Mutations in a nanobody directed at a bacterial DUF86 domain-containing protein

The site on this target posed a problem of mixed chemistry. Its largely helical surface was rich in acidic side chains, which are costly to strip of water without a polar partner, yet it also exposed aliphatic and aromatic groups. All structures and outcomes were computed rather than measured, with each effect inferred by comparing predicted interfaces.

Target sequence: MSIRHDRDLLEDIISSIEKIESYCEELNYSEFLNDSKTQDAIIRNKEIIGEAVSRVSIELKDNHPEIPWNNIKGTRNRLIHDYSGVNLDILWNIVKDDLPDLYLKITKIK

Starting nanobody: QVQLVESGGGLVQAEGSLRLSCLVSGDFDGSIFMGWYRQAPGKQREFVARISNIGRTSYADSVRGRFTISKDNSKKTLYLQMGSLQPEDTAVYYCRLNGRGPYWGQGTQVTVSS

Structure prediction before any mutation:
Amino acid sequence: MSIRHDRDLLEDIISSIEKIESYCEELNYSEFLNDSKTQDAIIRNKEIIGEAVSRVSIELKDNHPEIPWNNIKGTRNRLIHDYSGVNLDILWNIVKDDLPDLYLKITKIK
Amino acid sequence: QVQLVESGGGLVQAEGSLRLSCLVSGDFDGSIFMGWYRQAPGKQREFVARISNIGRTSYADSVRGRFTISKDNSKKTLYLQMGSLQPEDTAVYYCRLNGRGPYWGQGTQVTVSS
């Protein structure tokens, strides 16, 4: 069980998604491929999201089955493996598809 | 469908103030950021300010301390309070929502005369 309140963990997830969105603002795929600093910043924030998700209480997760908690954990693990042999298409799709959907769901939690 | 309508632009003298409004129809709560951008003649559109769903704000260095972004969820309206305006602030100002996709307004002209 996390020693932090679930609300603090949710705010960490929200904050990290917002950072990623701001880093990619008006960035197209070609520019993303050539921007290793932004790639590293995204990966770091994805790791923060995964760690926060791992510490969210079972009670909160059970109350919110619409959120794919296990897939978020799996993405964290795949990111570690993929980073050593990085597939930037996967990272880009996470940024453009997965994270906005997660953000909308997380921000609805009271 | 999301539609954005800016208002409140106009002609103002240097050191003056204006308040821009952006009325949002549709999925206002579905955005990650709501923000303002501007485009001066012959220049690329640039970031001015944004506010997140949880109220976190960010500003371009050129406007920090002079501009304030805010939102009113009950009115589905995003605001930009602009103070200490200078001729360099002359531009078309655009409202933008991020998240599921960038949505842009049509823009409102702000002209600052010396």

Residues were numbered sequentially along each chain, not by an antibody scheme. In the starting complex, binder R50 and R96 formed salt bridges with target E25, and R96 also reached target E26. Binder R56 paired with target E18. Binder I32 and F33 lay against target E18 and E21, with I32 extending to target P100 and Y103. Each design was made from the best design so far and compared with it.

Design 1. Given R56K in CDR2, the model expected diminished binding. The arginine had formed a salt bridge with target E18, whereas the lysine only grazed it. Charge alone was apparently insufficient, perhaps because the bridge needed arginine's longer reach and broad guanidinium group. A new hydrogen bond from binder N98 to target E21 did not compensate, and the starting design was kept.

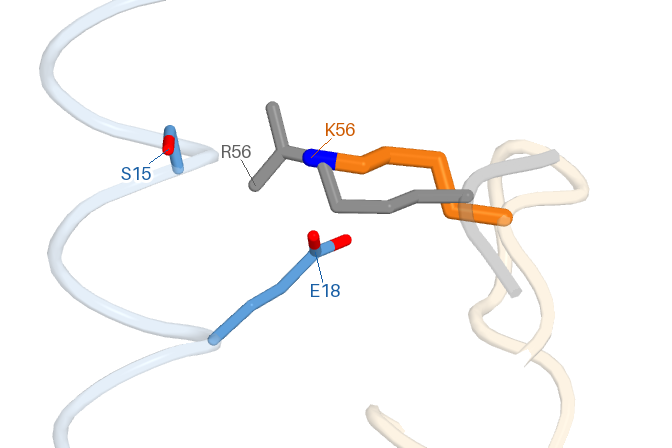
R56K near target S15 and E18, with the old side chain gray, the new one orange and target residues blue. Throughout, dashed lines are the polar contacts of just the one model drawn; some don't hold up in repeat predictions, and the text doesn't count them.

Design 2. When R50V and S52F were combined in CDR2, predicted binding went down sharply. R50 had paired with target E25, and S52 had hydrogen-bonded to target E18. Neither hydrophobic replacement could offer such bonds to a carboxylate. The variant could not be placed reliably on the target, so the share of each mutation was unknown, and both were dropped.

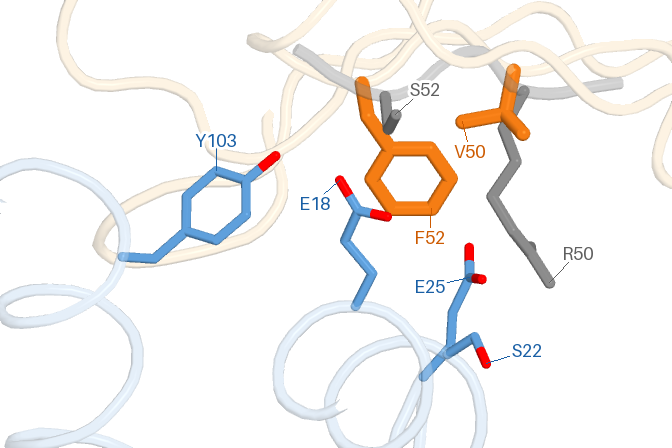
R50V and S52F with target E18, S22, E25 and Y103.

Design 3. For the variant with F33P in CDR1 and G99T in CDR3, predicted affinity fell steeply. F33 had covered target E18, E21 and S22, while G99 sat at the fringe of target E21 and P100. Proline removed the aromatic face and restricted the backbone, and threonine added a branch where there had been no side chain. Either might explain the lack of a dependable pose, and neither was kept.

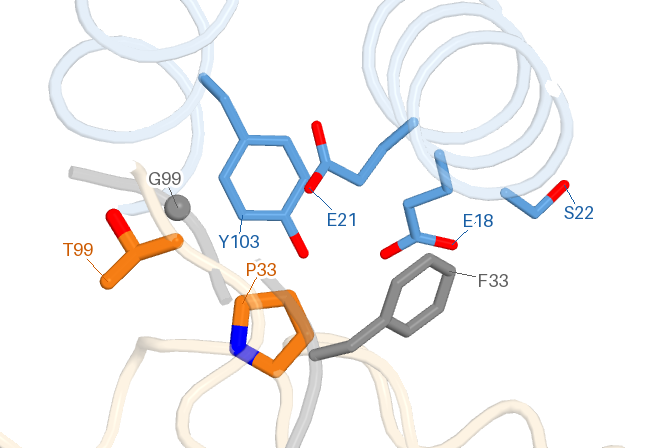
F33P and G99T, overlaid on the earlier pose, with target E18, E21, S22 and Y103.

Design 4. With I54K and R56Q in CDR2, the modelled hold on the target loosened greatly. I54 had rested on target I14, and R56 had bridged to target E18. Lysine brought charge to a nonpolar contact, while glutamine removed it from an ionic one. No credible complex emerged to distinguish these effects, and the pair was discarded.

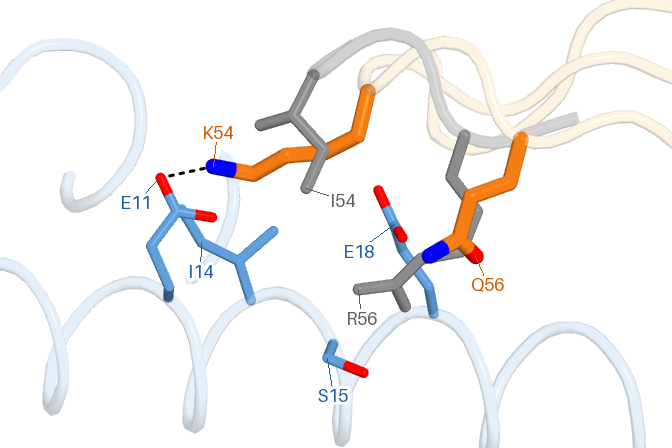
I54K and R56Q with target E11, I14, S15 and E18.

Design 5. Our model estimated that G30S and F33M, both in CDR1, greatly diminished binding. G30 had only brushed target L104, but F33 had lain across target E18, E21 and S22. Flexible methionine may have been a poor substitute for a flat ring, or the loop may have needed glycine's backbone freedom. The pose was too uncertain to tell, and the starting design remained the best.

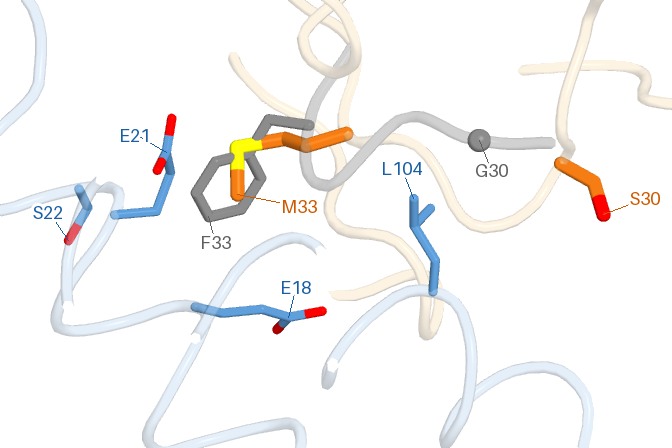
G30S and F33M, overlaid on the earlier pose, with target E18, E21, S22 and L104.

Design 6. The binder with G30L and I32F in CDR1 was expected to bind far less avidly than the best design so far. I32 had fitted among target E18, E21, P100 and Y103, with G30 at the margin near target L104. Both replacements added bulk and may have crowded the loop, although no reliable pose was available to show this. They were not carried forward.

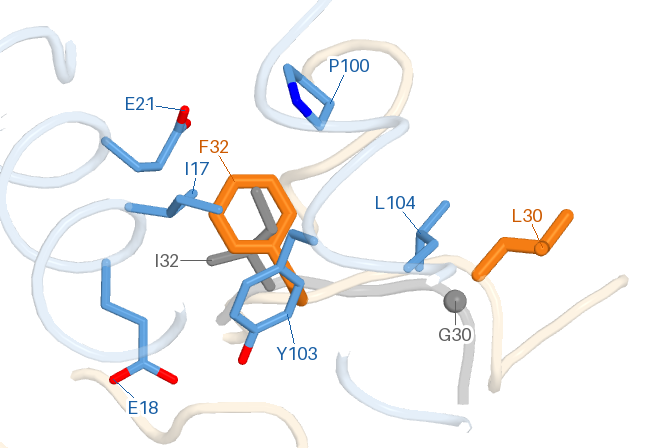
G30L and I32F with target I17, E18, E21, P100, Y103 and L104.

Design 7. Given I32V alone, the model expected weaker binding. The nanobody adopted a different pose, in which V32 lay against target W92 instead of target E18, E21, P100 and Y103. Since valine is only one methylene smaller, the result suggested that a close fit at this position helped to set the orientation of the whole binder. Isoleucine was retained.

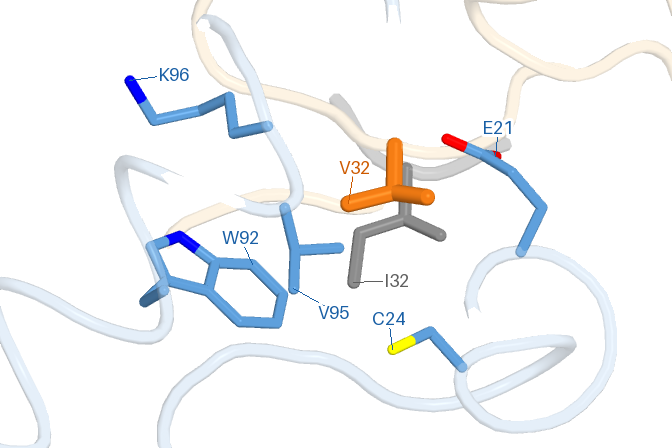
I32V with target E21, C24, W92, V95 and K96, with the old binder superimposed on the new pose.

Design 8. When I54R in CDR2 was combined with G99A in CDR3, predicted binding stayed about level. R54 still leaned on target I14, plausibly through its aliphatic stem, and A99 lightly touched target P100. Binder D29 gained a salt bridge to target K108 and binder N98 a hydrogen bond to target E21, while binder R96 settled against target E25 but lost its bridge to E26. The pair was not adopted, but its tolerance suggested that positive charge at position 54 did not alone explain design 4.

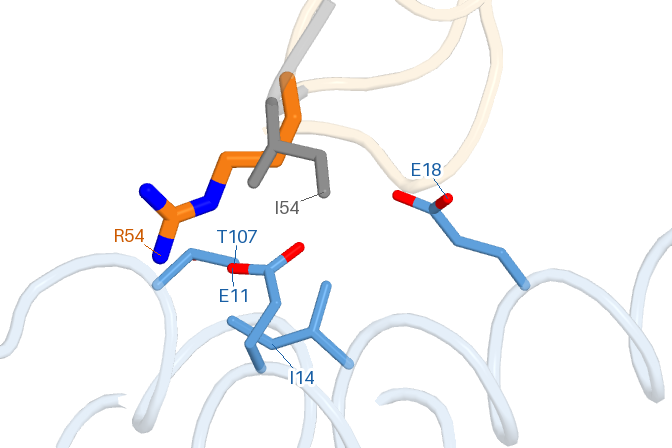
I54R with target E11, I14, E18 and T107.

Design 9. For the I54V variant, predicted affinity rose. Valine preserved the contact with target I14 and added one with target T107. The shorter branched side chain may have let this part of CDR2 settle more closely against the helical surface. This became the best design so far, and V54 was carried forward.

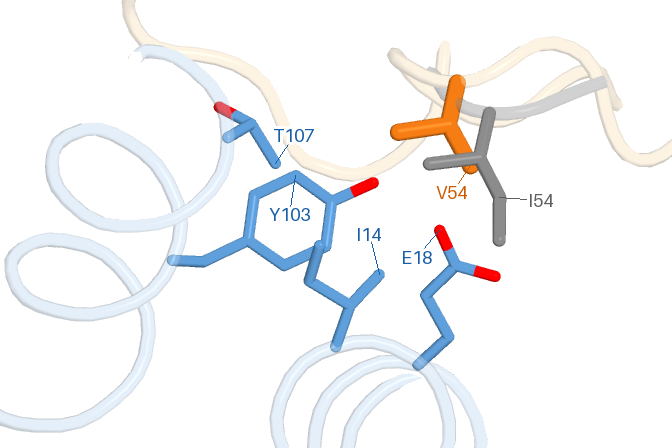
I54V with target I14, E18, Y103 and T107.

Design 10. With R50L and R56Q, the predicted hold on the target became much looser. In the best design so far, R50 bridged to target E25, and R56 to target E11 and E18. Neutral replacements took away CDR2's positive charge opposite these glutamates, a likely reason that no trustworthy pose was found. Both arginines were kept.

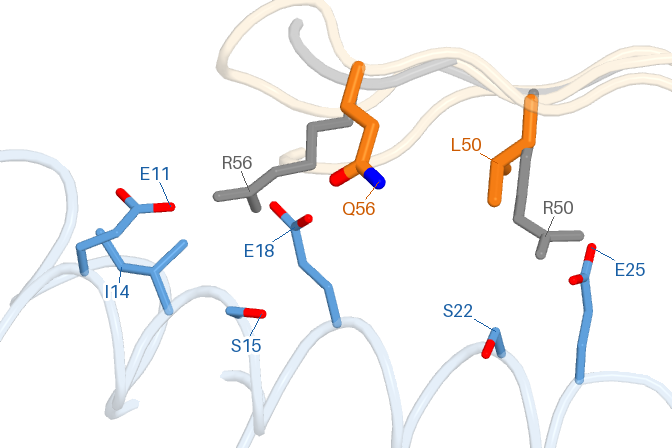
R50L and R56Q, overlaid on the earlier pose, with target E11, I14, S15, E18, S22 and E25.

Design 11. Our model estimated that S31F in CDR1 together with N53Q in CDR2 boosted binding. S31 had skimmed target Y103, and F31 lightly touched both Y103 and L104 of the target. Q53, like the asparagine before it, lay against target Y103 and made a backbone hydrogen bond to it. Better coverage of this hydrophobic patch was possible, but the contacts changed too little to explain the gain or assign it to either mutation. Both were carried forward.

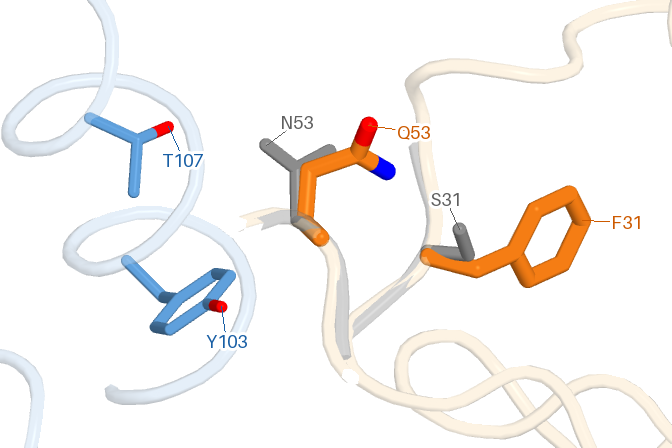
S31F and N53Q with target Y103 and T107.

Design 12. The binder with I32T and R56G was predicted to bind far less avidly. I32 had been seated against target E21, P100 and Y103, and threonine made it smaller and more polar. Glycine removed the side chain that had paired with target E18. The pose became unreliable, consistent with the sensitivity of each position in designs 1 and 7, and design 11 remained the best.

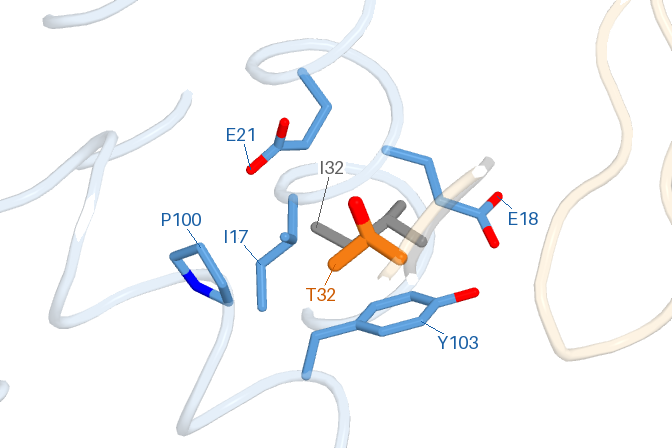
I32T with target I17, E18, E21, P100 and Y103.

Design 13. Given I32L and R50N, the model expected greatly diminished binding. Leucine kept the volume of I32 but moved its branch point, which could have spoiled the fit against target E21, P100 and Y103. Asparagine lacked the length and charge with which R50 had engaged target E25. The model gave no convincing placement, the effects could not be separated, and both mutations were rejected.

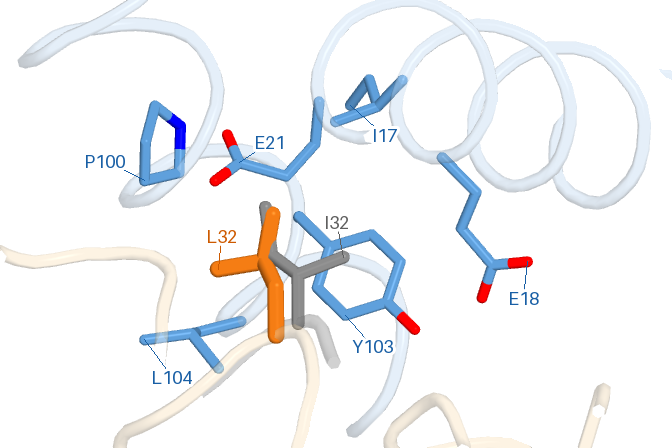
I32L with target I17, E18, E21, P100, Y103 and L104.

Design 14. When F33L was paired with Q53V, predicted binding dropped sharply. L33 still met target E21 and S22 but no longer covered target E18. V53 stayed against target Y103 without the backbone hydrogen bond, and binder R96 lost its salt bridge to target E25. The smaller side chains may have let the interface shift, disturbing polar contacts beyond the mutated positions. Neither was kept.

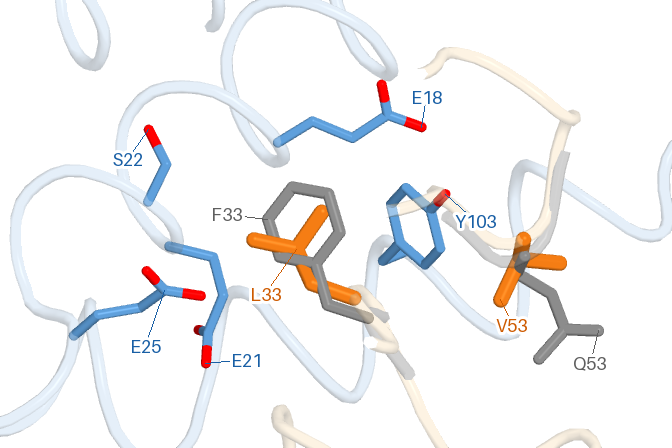
F33L and Q53V with target E18, E21, S22, E25 and Y103.

Design 15. For the variant with R50K and G99A, predicted affinity increased. K50 maintained the salt bridge to target E25 and added a hydrogen bond to target S22. A99 only grazed target P100, giving up a backbone hydrogen bond that G99 had made to target E21, but binder N98 now bonded to that glutamate. Binder R96 and R100 gained packing against target E25 and D101, respectively, while binder F33 lost target S22 and binder V54 lost target T107. Keeping the charge probably made position 50 tolerant of this exchange, though neither mutation could be credited alone. Both were carried forward.

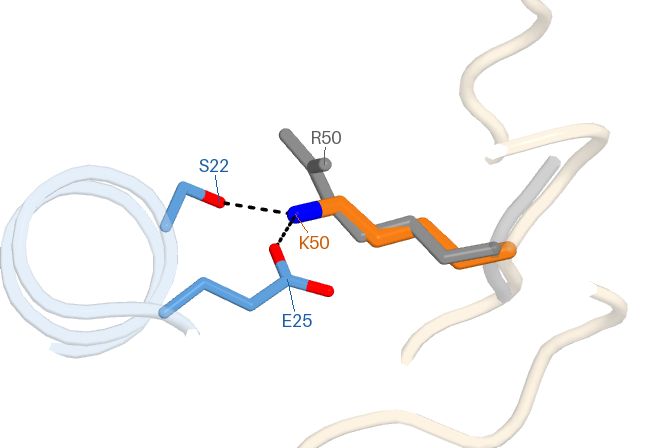
R50K with target S22 and E25.

Design 16. With the reversion K50R and with P102T in CDR3, the modelled hold on the target was essentially unchanged. R50 kept the bridge to target E25 but not the hydrogen bond to target S22, and neither residue at position 102 made lasting contact. Binder F33 regained target S22 and binder R100 reached target L104, while binder N98 lost its bond to target E21. Either basic residue therefore appeared workable at position 50, and design 15 was retained.

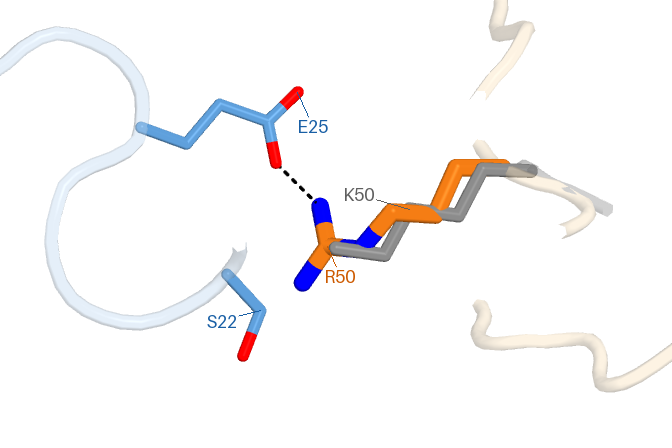
K50R with target S22 and E25.

Design 17. Our model estimated that R100M in CDR3 diminished binding. The arginine had both lain against target D101 and formed a salt bridge with it. Methionine rested on target P100 instead, and binder R96 lost its packing against target E25. A nonpolar contact apparently did not replace the charge pairing at this edge of the site, so arginine was kept.

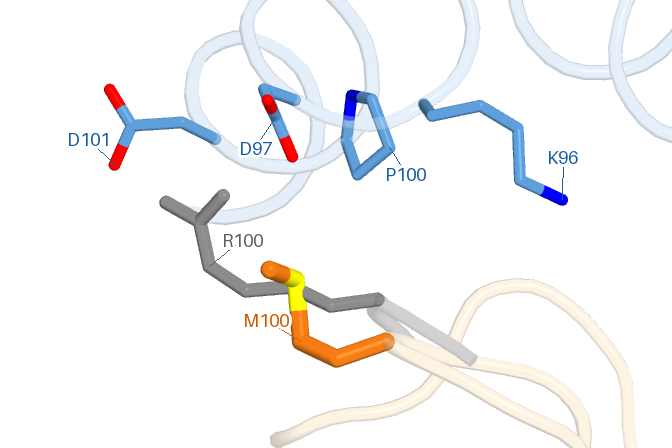
R100M with target K96, D97, P100 and D101.

Design 18. The binder with N98L and P102T in CDR3 was expected to bind more avidly than the best design so far. L98 exchanged a hydrogen bond to target E21 for a glancing contact, and T102 again had no stable partner. Binder F33 gained target S22 and binder R100 gained target L104, as in design 16, hinting that the shared P102T altered the loop. That design had not improved, however, so the contacts did not fully explain the gain. Both mutations were carried forward.

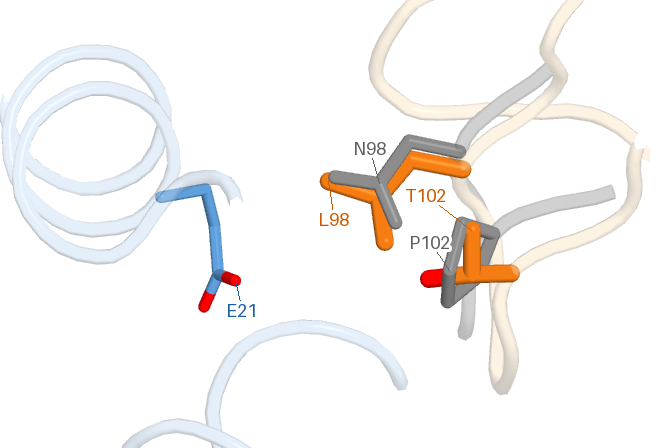
N98L and P102T with target E21.

Design 19. Given D29W and I32F in CDR1, the model expected much weaker binding. W29 lay against target K108 but could not reproduce the aspartate's salt bridge. F32 kept target E21, P100 and Y103 and added target I17. Binder R96 and R100 gained bridges to target E26 and D97, respectively, but packing was lost between binder F33 and target E21, binder S52 and target E18, and binder R100 and target D101. The added bulk may have displaced neighbouring side chains, and the pair was rejected.

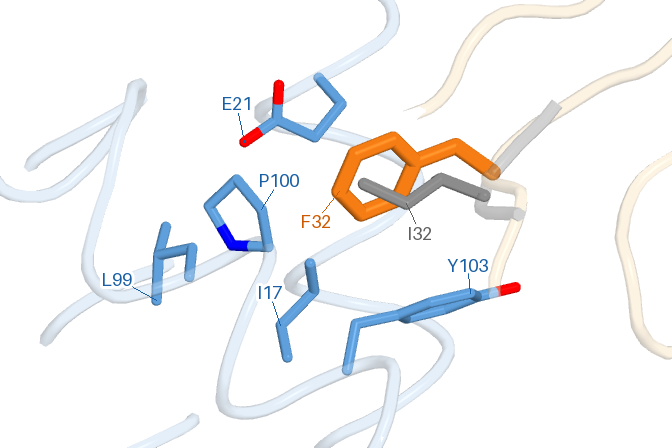
I32F with target I17, E21, L99, P100 and Y103.

Design 18 was the best overall, carrying S31F, R50K, N53Q, I54V, N98L, G99A and P102T. It had a confidently modelled interface and was predicted to bind far better than the starting nanobody.

Final sequence: QVQLVESGGGLVQAEGSLRLSCLVSGDFDGFIFMGWYRQAPGKQREFVAKISQVGRTSYADSVRGRFTISKDNSKKTLYLQMGSLQPEDTAVYYCRLLARGTYWGQGTQVTVSS

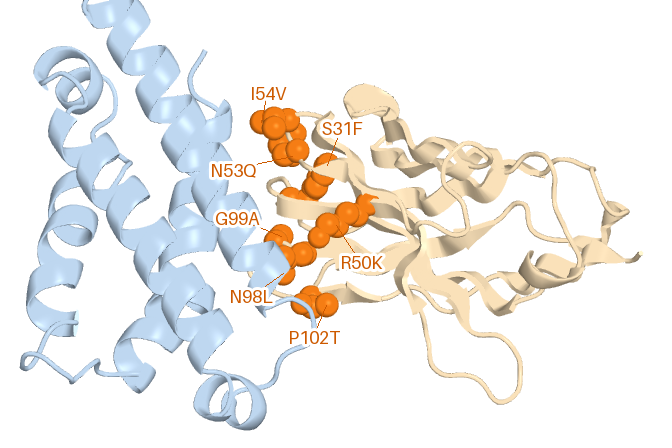
The final complex, with the target pale blue, the binder pale orange and side chains that differ from the start as orange spheres.

The predictions favored a closely fitted hydrophobic centre surrounded by complementary charges. At the centre, they preferred isoleucine at binder position 32, against target E21, P100 and Y103, and phenylalanine at position 33, across target E18, E21 and S22. Every design that altered either fared worse, although only I32V was tested alone. Beside this centre, valine at binder position 54 suited target I14, and Q53 covered target Y103.

Around the centre, the predictions favored arginine at binder position 56 for target E18, arginine at position 100 for target D101, and lysine or arginine at position 50 for target E25. Binder Y37 and R96 also engaged target E25, binder S52 bonded to target E18, and binder D29 paired with target K108, though none of these was tested in isolation. The changes to avoid were neutralizing the basic residues at positions 50, 56 and 100, shortening R56 to lysine, and reshaping the central pair. Predicted gains came instead from conservative CDR2 mutations and from combinations involving lightly engaged positions in CDR1 and CDR3.